User: The target is a CENP-V/GFA domain-containing protein from Chaetothyriales.

Target sequence: MPSGSCFCGNIKVEYTGDPAMTALCHCADCRKISGGLYSYNIVVPSSNFTVSDGTPKEISKTADSGKTIINGFCPECGTTLYRYGDSFGGKDGMRIIKAGILDDVGVINSNKPGVELFAPERVKWVASVDGAAQKEAM

Starting nanobody, numbered sequentially: EVQLVESGGGLVQAGGSLRLSCAASGSTDISLLQRWYRQAPGKQRELVASIISGGSTEYVDSVKGRFTISRDNAENTLYLQMNSLKPEDTAVYYCWDLILGLDGDSYWGQGTQVTVSS

Folding the sequences together gives this model.
Amino acid sequence: MPSGSCFCGNIKVEYTGDPAMTALCHCADCRKISGGLYSYNIVVPSSNFTVSDGTPKEISKTADSGKTIINGFCPECGTTLYRYGDSFGGKDGMRIIKAGILDDVGVINSNKPGVELFAPERVKWVASVDGAAQKEAM
Amino acid sequence: EVQLVESGGGLVQAGGSLRLSCAASGSTDISLLQRWYRQAPGKQRELVASIISGGSTEYVDSVKGRFTISRDNAENTLYLQMNSLKPEDTAVYYCWDLILGLDGDSYWGQGTQVTVSS
Repeated sequence: MPSGSCFCGNIKVEYTGDPAMTALCHCADCRKISGGLYSYNIVVPSSNFTVSDGTPKEISKTADSGKTIINGFCPECGTTLYRYGDSFGGKDGMRIIKAGILDDVGVINSNKPGVELFAPERVKWVASVDGAAQKEAM
Repeated sequence: EVQLVESGGGLVQAGGSLRLSCAASGSTDISLLQRWYRQAPGKQRELVASIISGGSTEYVDSVKGRFTISRDNAENTLYLQMNSLKPEDTAVYYCWDLILGLDGDSYWGQGTQVTVSS
């Protein structure tokens, strides 16, 4: 059962089953949320995702489309752990795990991204992932 | 424009079987999560079964062992095999598809009537 934690260890998450998708996202919001050049995401149904320890804080943003985006993060250390929103079926839809938080790098190595979202926004000196679908947007 | 069209509904006697189909047309990308819902007269729409792109499935307790959700990627079609049907299964059945396109939109079909006589 893959598991992960925030930087300070106060919040732990886990998921079951195979992911519906693994992706890099190159959009500006993902750069800001991660503090890196893109986000690395494992997407699972909400029923397969659990906050197993601690209490994350959630912050919402309304996109220009009027759709709500929610990020769950550790209020003590700031690590963003997961995301969900109206575009992903809401509370009962999907959870988008910021999968760099997974504790076992073997899980990360086994989940090479199958898709790159917002590929035209990739930072120009970052190479694409071989074999991944290159999508113009989400 | 994505359109979902259900078919395969009808009248069947208790204990019988039906296979529902949901054909997707238009621009479709990755289906992250697909579901069948049903709505009986005078009741709220309820989840019946779910499938993710990796093939994992979930069912509401009342249909476990009787219904099977599946997908044919070549035909871009979602199925619900319904066996051992009961009068309680009478409802309009809707397919639902969460497609990761430009904005991760979800789409509903228009529904197909299933009527199970005792």

Every structure and every gain, loss or tie discussed here is a computed estimate, not a measurement.

What do L33R and L98F do to the nanobody?

Model: Predicted affinity is much lower. In the parent, L33 in CDR1 rests against the target's G93 and M94, and L98 in CDR3 against F88 and M94. The variant has no reliable pose. Added charge or bulk may disrupt this nonpolar patch.

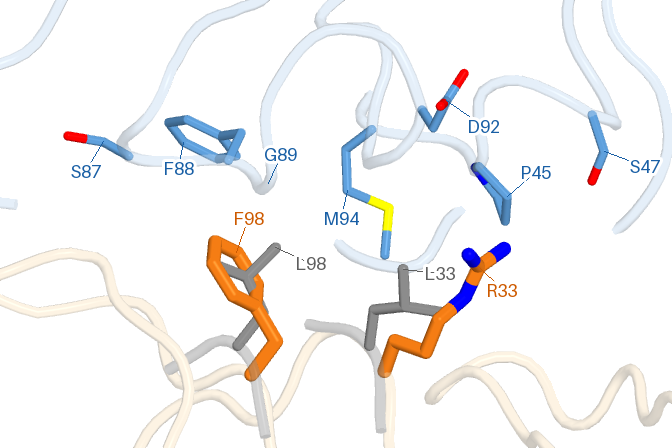
L98F and L33R near target F88, D92 and M94, with old side chains gray, new ones orange and target residues blue. Only one of the repeated predictions is pictured each time, with dashes for its possible hydrogen bonds; the discussion ignores those that don't recur across predictions.

User: What about L33V with L100Y?

Model: This variant is predicted to bind far worse. Valine shortens the side chain facing target M94, while tyrosine puts a large ring where CDR3's L100 fits against target M21, F88 and M138. Either could spoil the fit, but no dependable pose shows how.

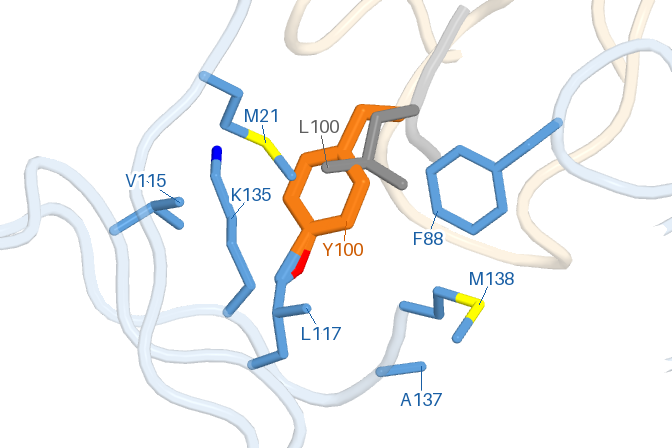
L100Y beside target M21, F88 and M138.

User: And L32I with L100S?

Model: Predicted affinity falls sharply, and the pose is uncertain. Both leucines, L32 in CDR1 and L100, contact target M21 and F88 in the parent. Isoleucine branches closer to the backbone and serine is small and polar, so the pair probably covers that hydrophobic surface poorly.

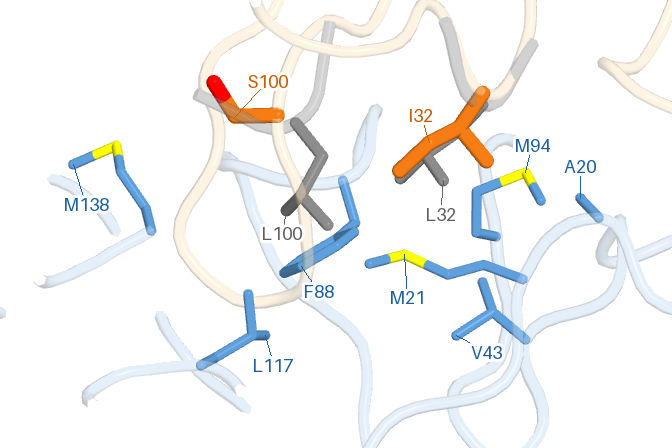
L32I and L100S near target M21, F88 and M138.

User: How does D29N with L98F fare?

Model: It is predicted to bind worse, with no trustworthy pose. Asparagine lacks the charge that CDR1's D29 uses for a salt bridge to target K135, and phenylalanine may crowd target F88 and M94. Their effects cannot be separated.

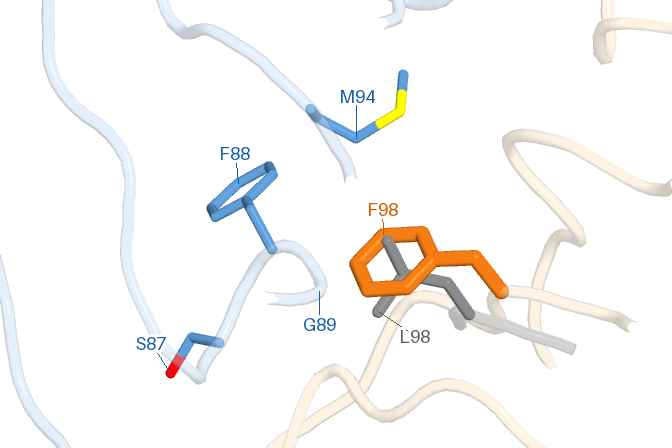
L98F beside target F88 and M94.

User: What happens with I52T and S106E?

Model: Predicted affinity is about the same, so the parent stays. In CDR2, the smaller T52 keeps isoleucine's contact with target P45 but loses A20. In CDR3, E106 grazes target G89, where serine had no stable contact. The binder's D103 also loses its backbone hydrogen bond to S87. These changes may be minor or may offset each other.

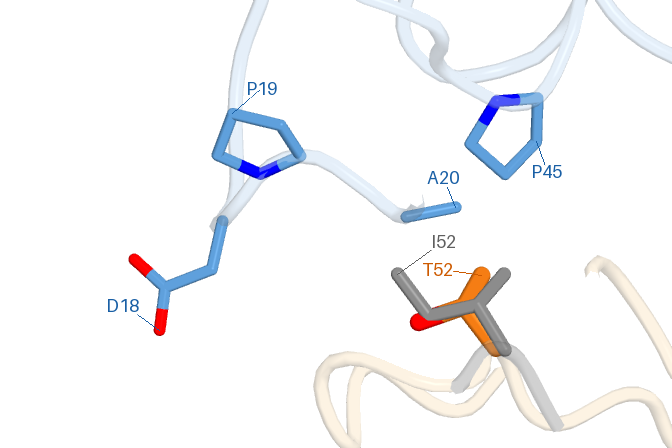
I52T near target A20 and P45.

User: And L32M with L102W?

Model: The pair is predicted to bind worse. M32 still meets target M21 and F88. In CDR3, L102 only brushes target A137 and M138, whereas W102 lies against A137 and forms a backbone hydrogen bond with M138. However, the binder's L100 loses contact with F88, which may outweigh those additions.

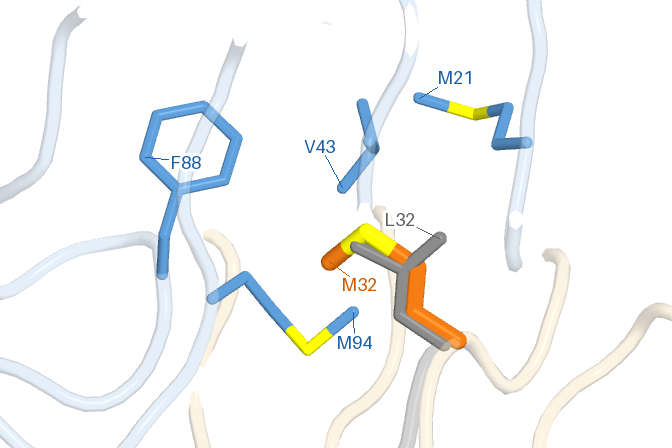
L32M beside target M21 and F88.

User: What do G104A and S106A do?

Model: Predicted affinity is higher, and this variant becomes the parent. In CDR3, G104 hardly reaches target S87 and F88, but A104 sits against F88 and hydrogen-bonds with it, backbone to backbone. The binder's D103 also gains contact with K67. Position 106 makes no lasting contact before or after, so the added methyl at 104 is the likelier cause, though it is not tested alone.

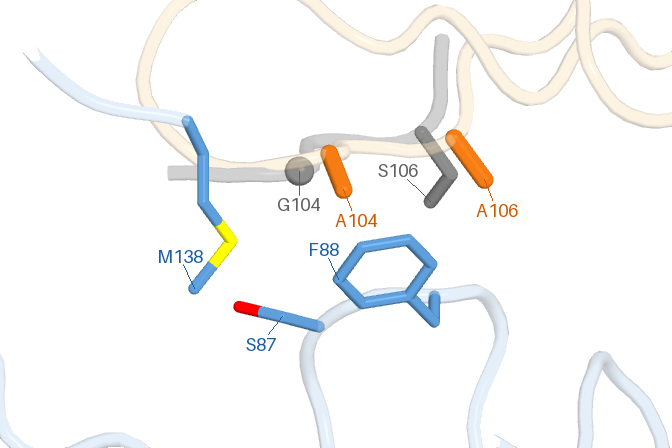
G104A and S106A, with target S87, F88 and M138.

User: What about D29E with L98Y?

Model: The variant is predicted to bind much worse than the new parent and has no reliable pose. Glutamate keeps the charge facing target K135 but lengthens the side chain. Tyrosine may be too large for the space L98 occupies against target F88, G89 and M94.

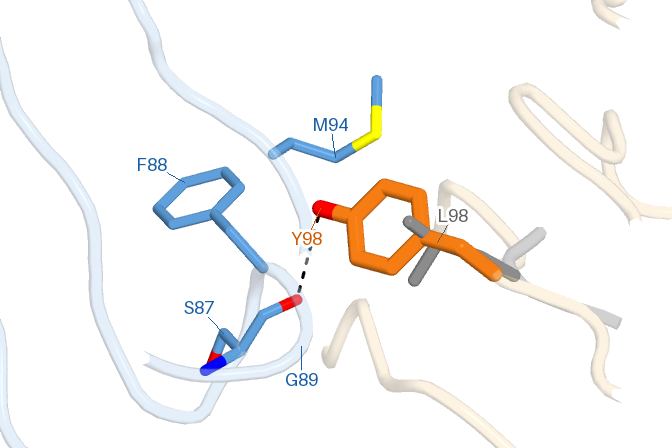
L98Y near target F88, G89 and M94.

User: And L32H with L102F?

Model: Predicted affinity is far lower. Histidine brings a polar ring to L32's hydrophobic contact with target M21 and F88, and phenylalanine adds bulk where L102 skims A137 and M138. The polar ring is a plausible problem, but the pose is too uncertain to tell.

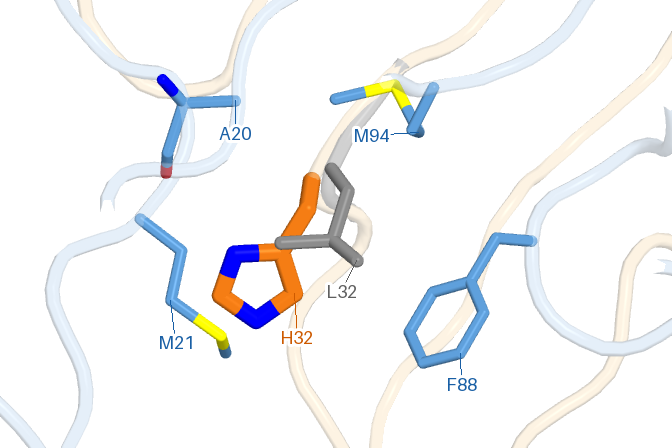
L32H beside target M21 and F88.

User: How about R35T with L98F?

Model: Together they are predicted to bind far worse. In CDR1, R35 hydrogen-bonds to the backbone of target D92, and the shorter threonine loses that reach. F98 keeps F88 and M94 and trades G89 for S87. The binder's L33, S56 and W96 gain contacts with P45, D18 and G93, respectively, but L32 and L100 both lose F88, and the D29 salt bridge disappears. This suggests the nanobody shifts to a poorer fit.

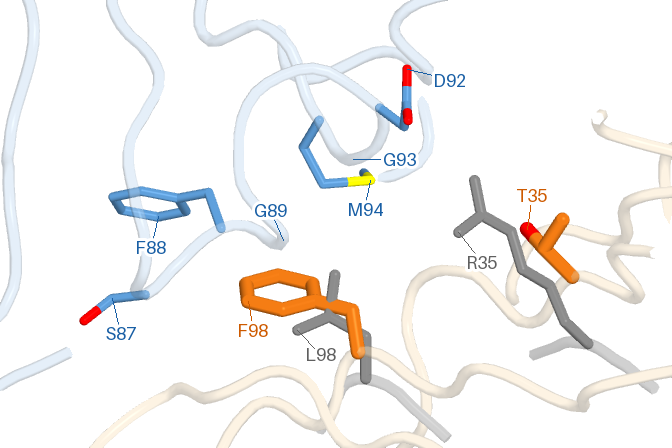
L98F and R35T near target F88, D92 and M94.

User: What is the effect of L33D and S53D?

Model: Predicted affinity drops steeply, and no dependable pose emerges. The parent's L33 lies against target M94, and S53 in CDR2 hydrogen-bonds to the backbone of A20. Burying negative charge at either site is probably costly.

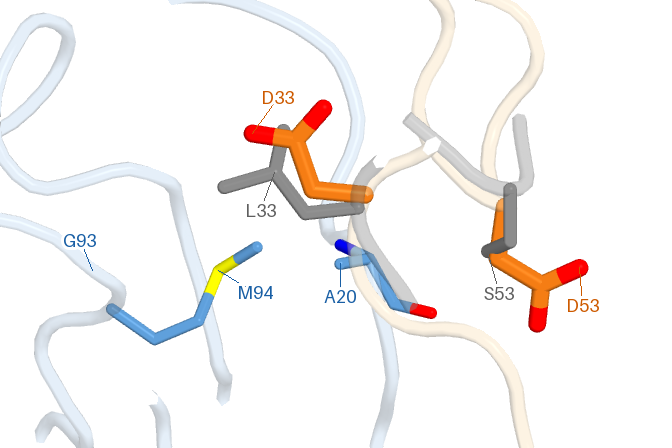
L33D and S53D near target A20, G93 and M94.

User: And L98V with L102R?

Model: This variant is predicted to bind better and becomes the parent. V98 keeps target F88 while giving up G89 and M94, and the binder's L32 now reaches M94. R102 replaces a glancing contact with a backbone hydrogen bond to M138. W102 forms that bond too, in a variant predicted to bind worse, so the bond is no guarantee. Every variant with an aromatic at 98 has lower predicted affinity, suggesting limited room, though none isolates that position.

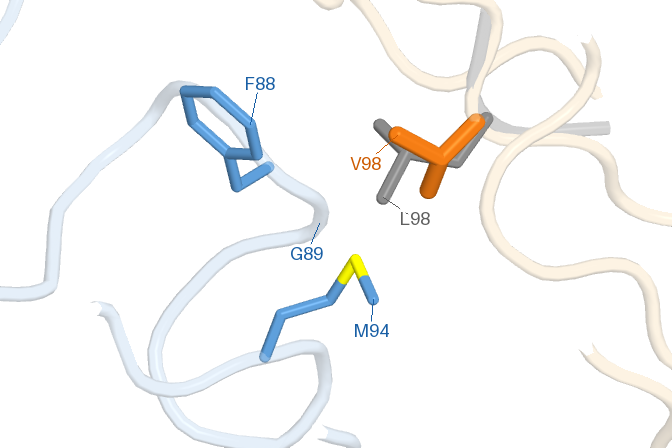
L98V beside target F88, G89 and M94.

User: What do G54T and D103G do?

Model: They give higher predicted affinity, and both carry forward. T54 in CDR2 lightly touches target D18 and P19, where glycine had no stable contact. G103 gives up aspartate's salt bridge to K67 but keeps the backbone hydrogen bond to S87. The binder's G101, G103 and A104 all gain backbone hydrogen bonds with M138. Glycine's flexibility may let CDR3 settle around that terminal residue, although T54 could contribute too.

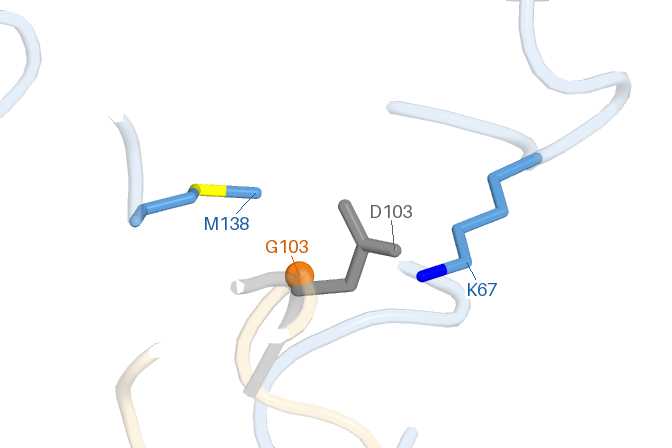
D103G near target K67 and M138.

User: What about S53A with W96L?

Model: Predicted affinity is much lower. Without serine's hydroxyl, A53 loses the hydrogen bond to target A20 and only grazes it. In CDR3, L96 loses tryptophan's contact with G89. The binder's L100 gains V115, but L100 and G101 lose their hold on M138, and L32 loses M94. The disturbance seems to spread beyond the substituted sites.

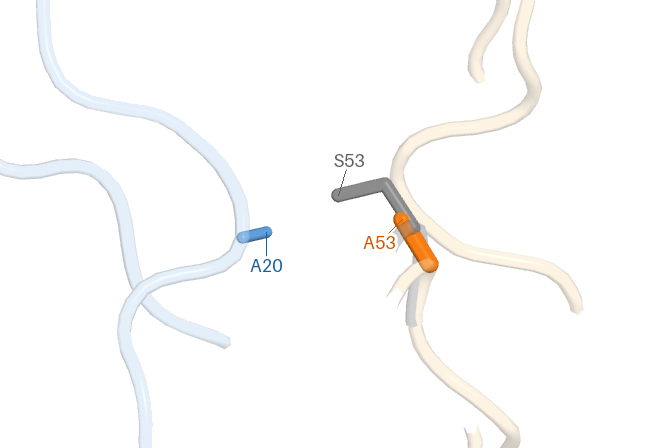
S53A beside target A20.

User: And G101H with G103N?

Model: This pair is predicted to bind far worse. Both glycines' backbone hydrogen bonds with target M138 vanish, as does the one from G103 to S87. H101 has no stable contact, and N103 just brushes K67 and M138. The binder's L33 gains P45 and T54 settles against D18, but I52 loses A20, and L100 loses M21 and M138. Side chains here may obstruct the loop shape that the glycines allow.

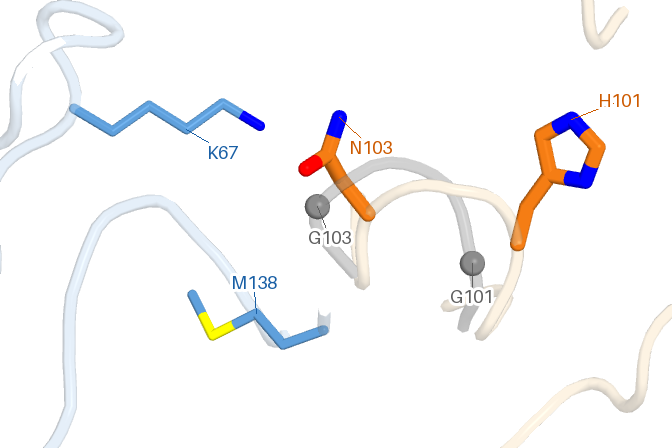
G103N and G101H near target K67 and M138.

User: Which design is best overall?

Model: The one carrying G54T, L98V, L102R, D103G, G104A and S106A. It is predicted to bind far better than the start, with a confidently modelled interface.

Final sequence: EVQLVESGGGLVQAGGSLRLSCAASGSTDISLLQRWYRQAPGKQRELVASIISTGSTEYVDSVKGRFTISRDNAENTLYLQMNSLKPEDTAVYYCWDVILGRGADAYWGQGTQVTVSS

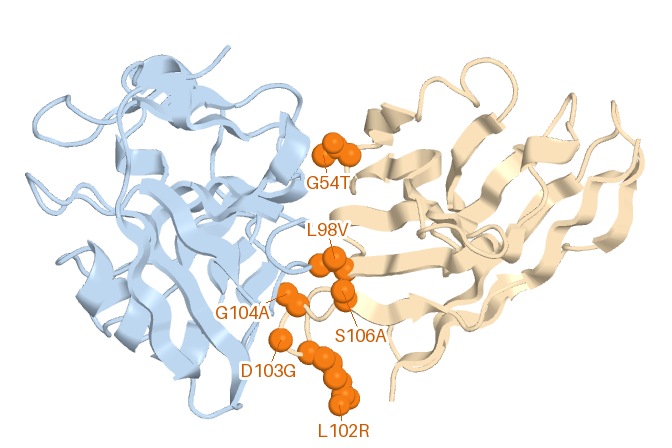
The final complex, with the target pale blue, the binder pale orange and side chains that differ from the start as orange spheres.

User: What does this target want from a binder?

Model: The predictions favor aliphatic side chains over the target's M21, F88, M94 and M138, supplied by leucines at binder positions 32, 33 and 100, valine at 98 and alanine at 104. They also favor glycines at 101 and 103, in a CDR3 whose backbone hydrogen-bonds with target S87, F88 and M138.

Around this core, the binder's D29 and D105 pair with K135 and K67, R35 and S53 bond to the backbones of D92 and A20, and W96 covers G89. I52 lies against D18, A20 and P45, though it seems more tolerant of change, as does position 106.

The predictions disfavor aromatics at 98, 100 and 102, replacing the core leucines with polar or charged residues, and losing the hydrogen-bonding side chains at 35 and 53. Because every variant pairs substitutions, each single-position preference remains an inference.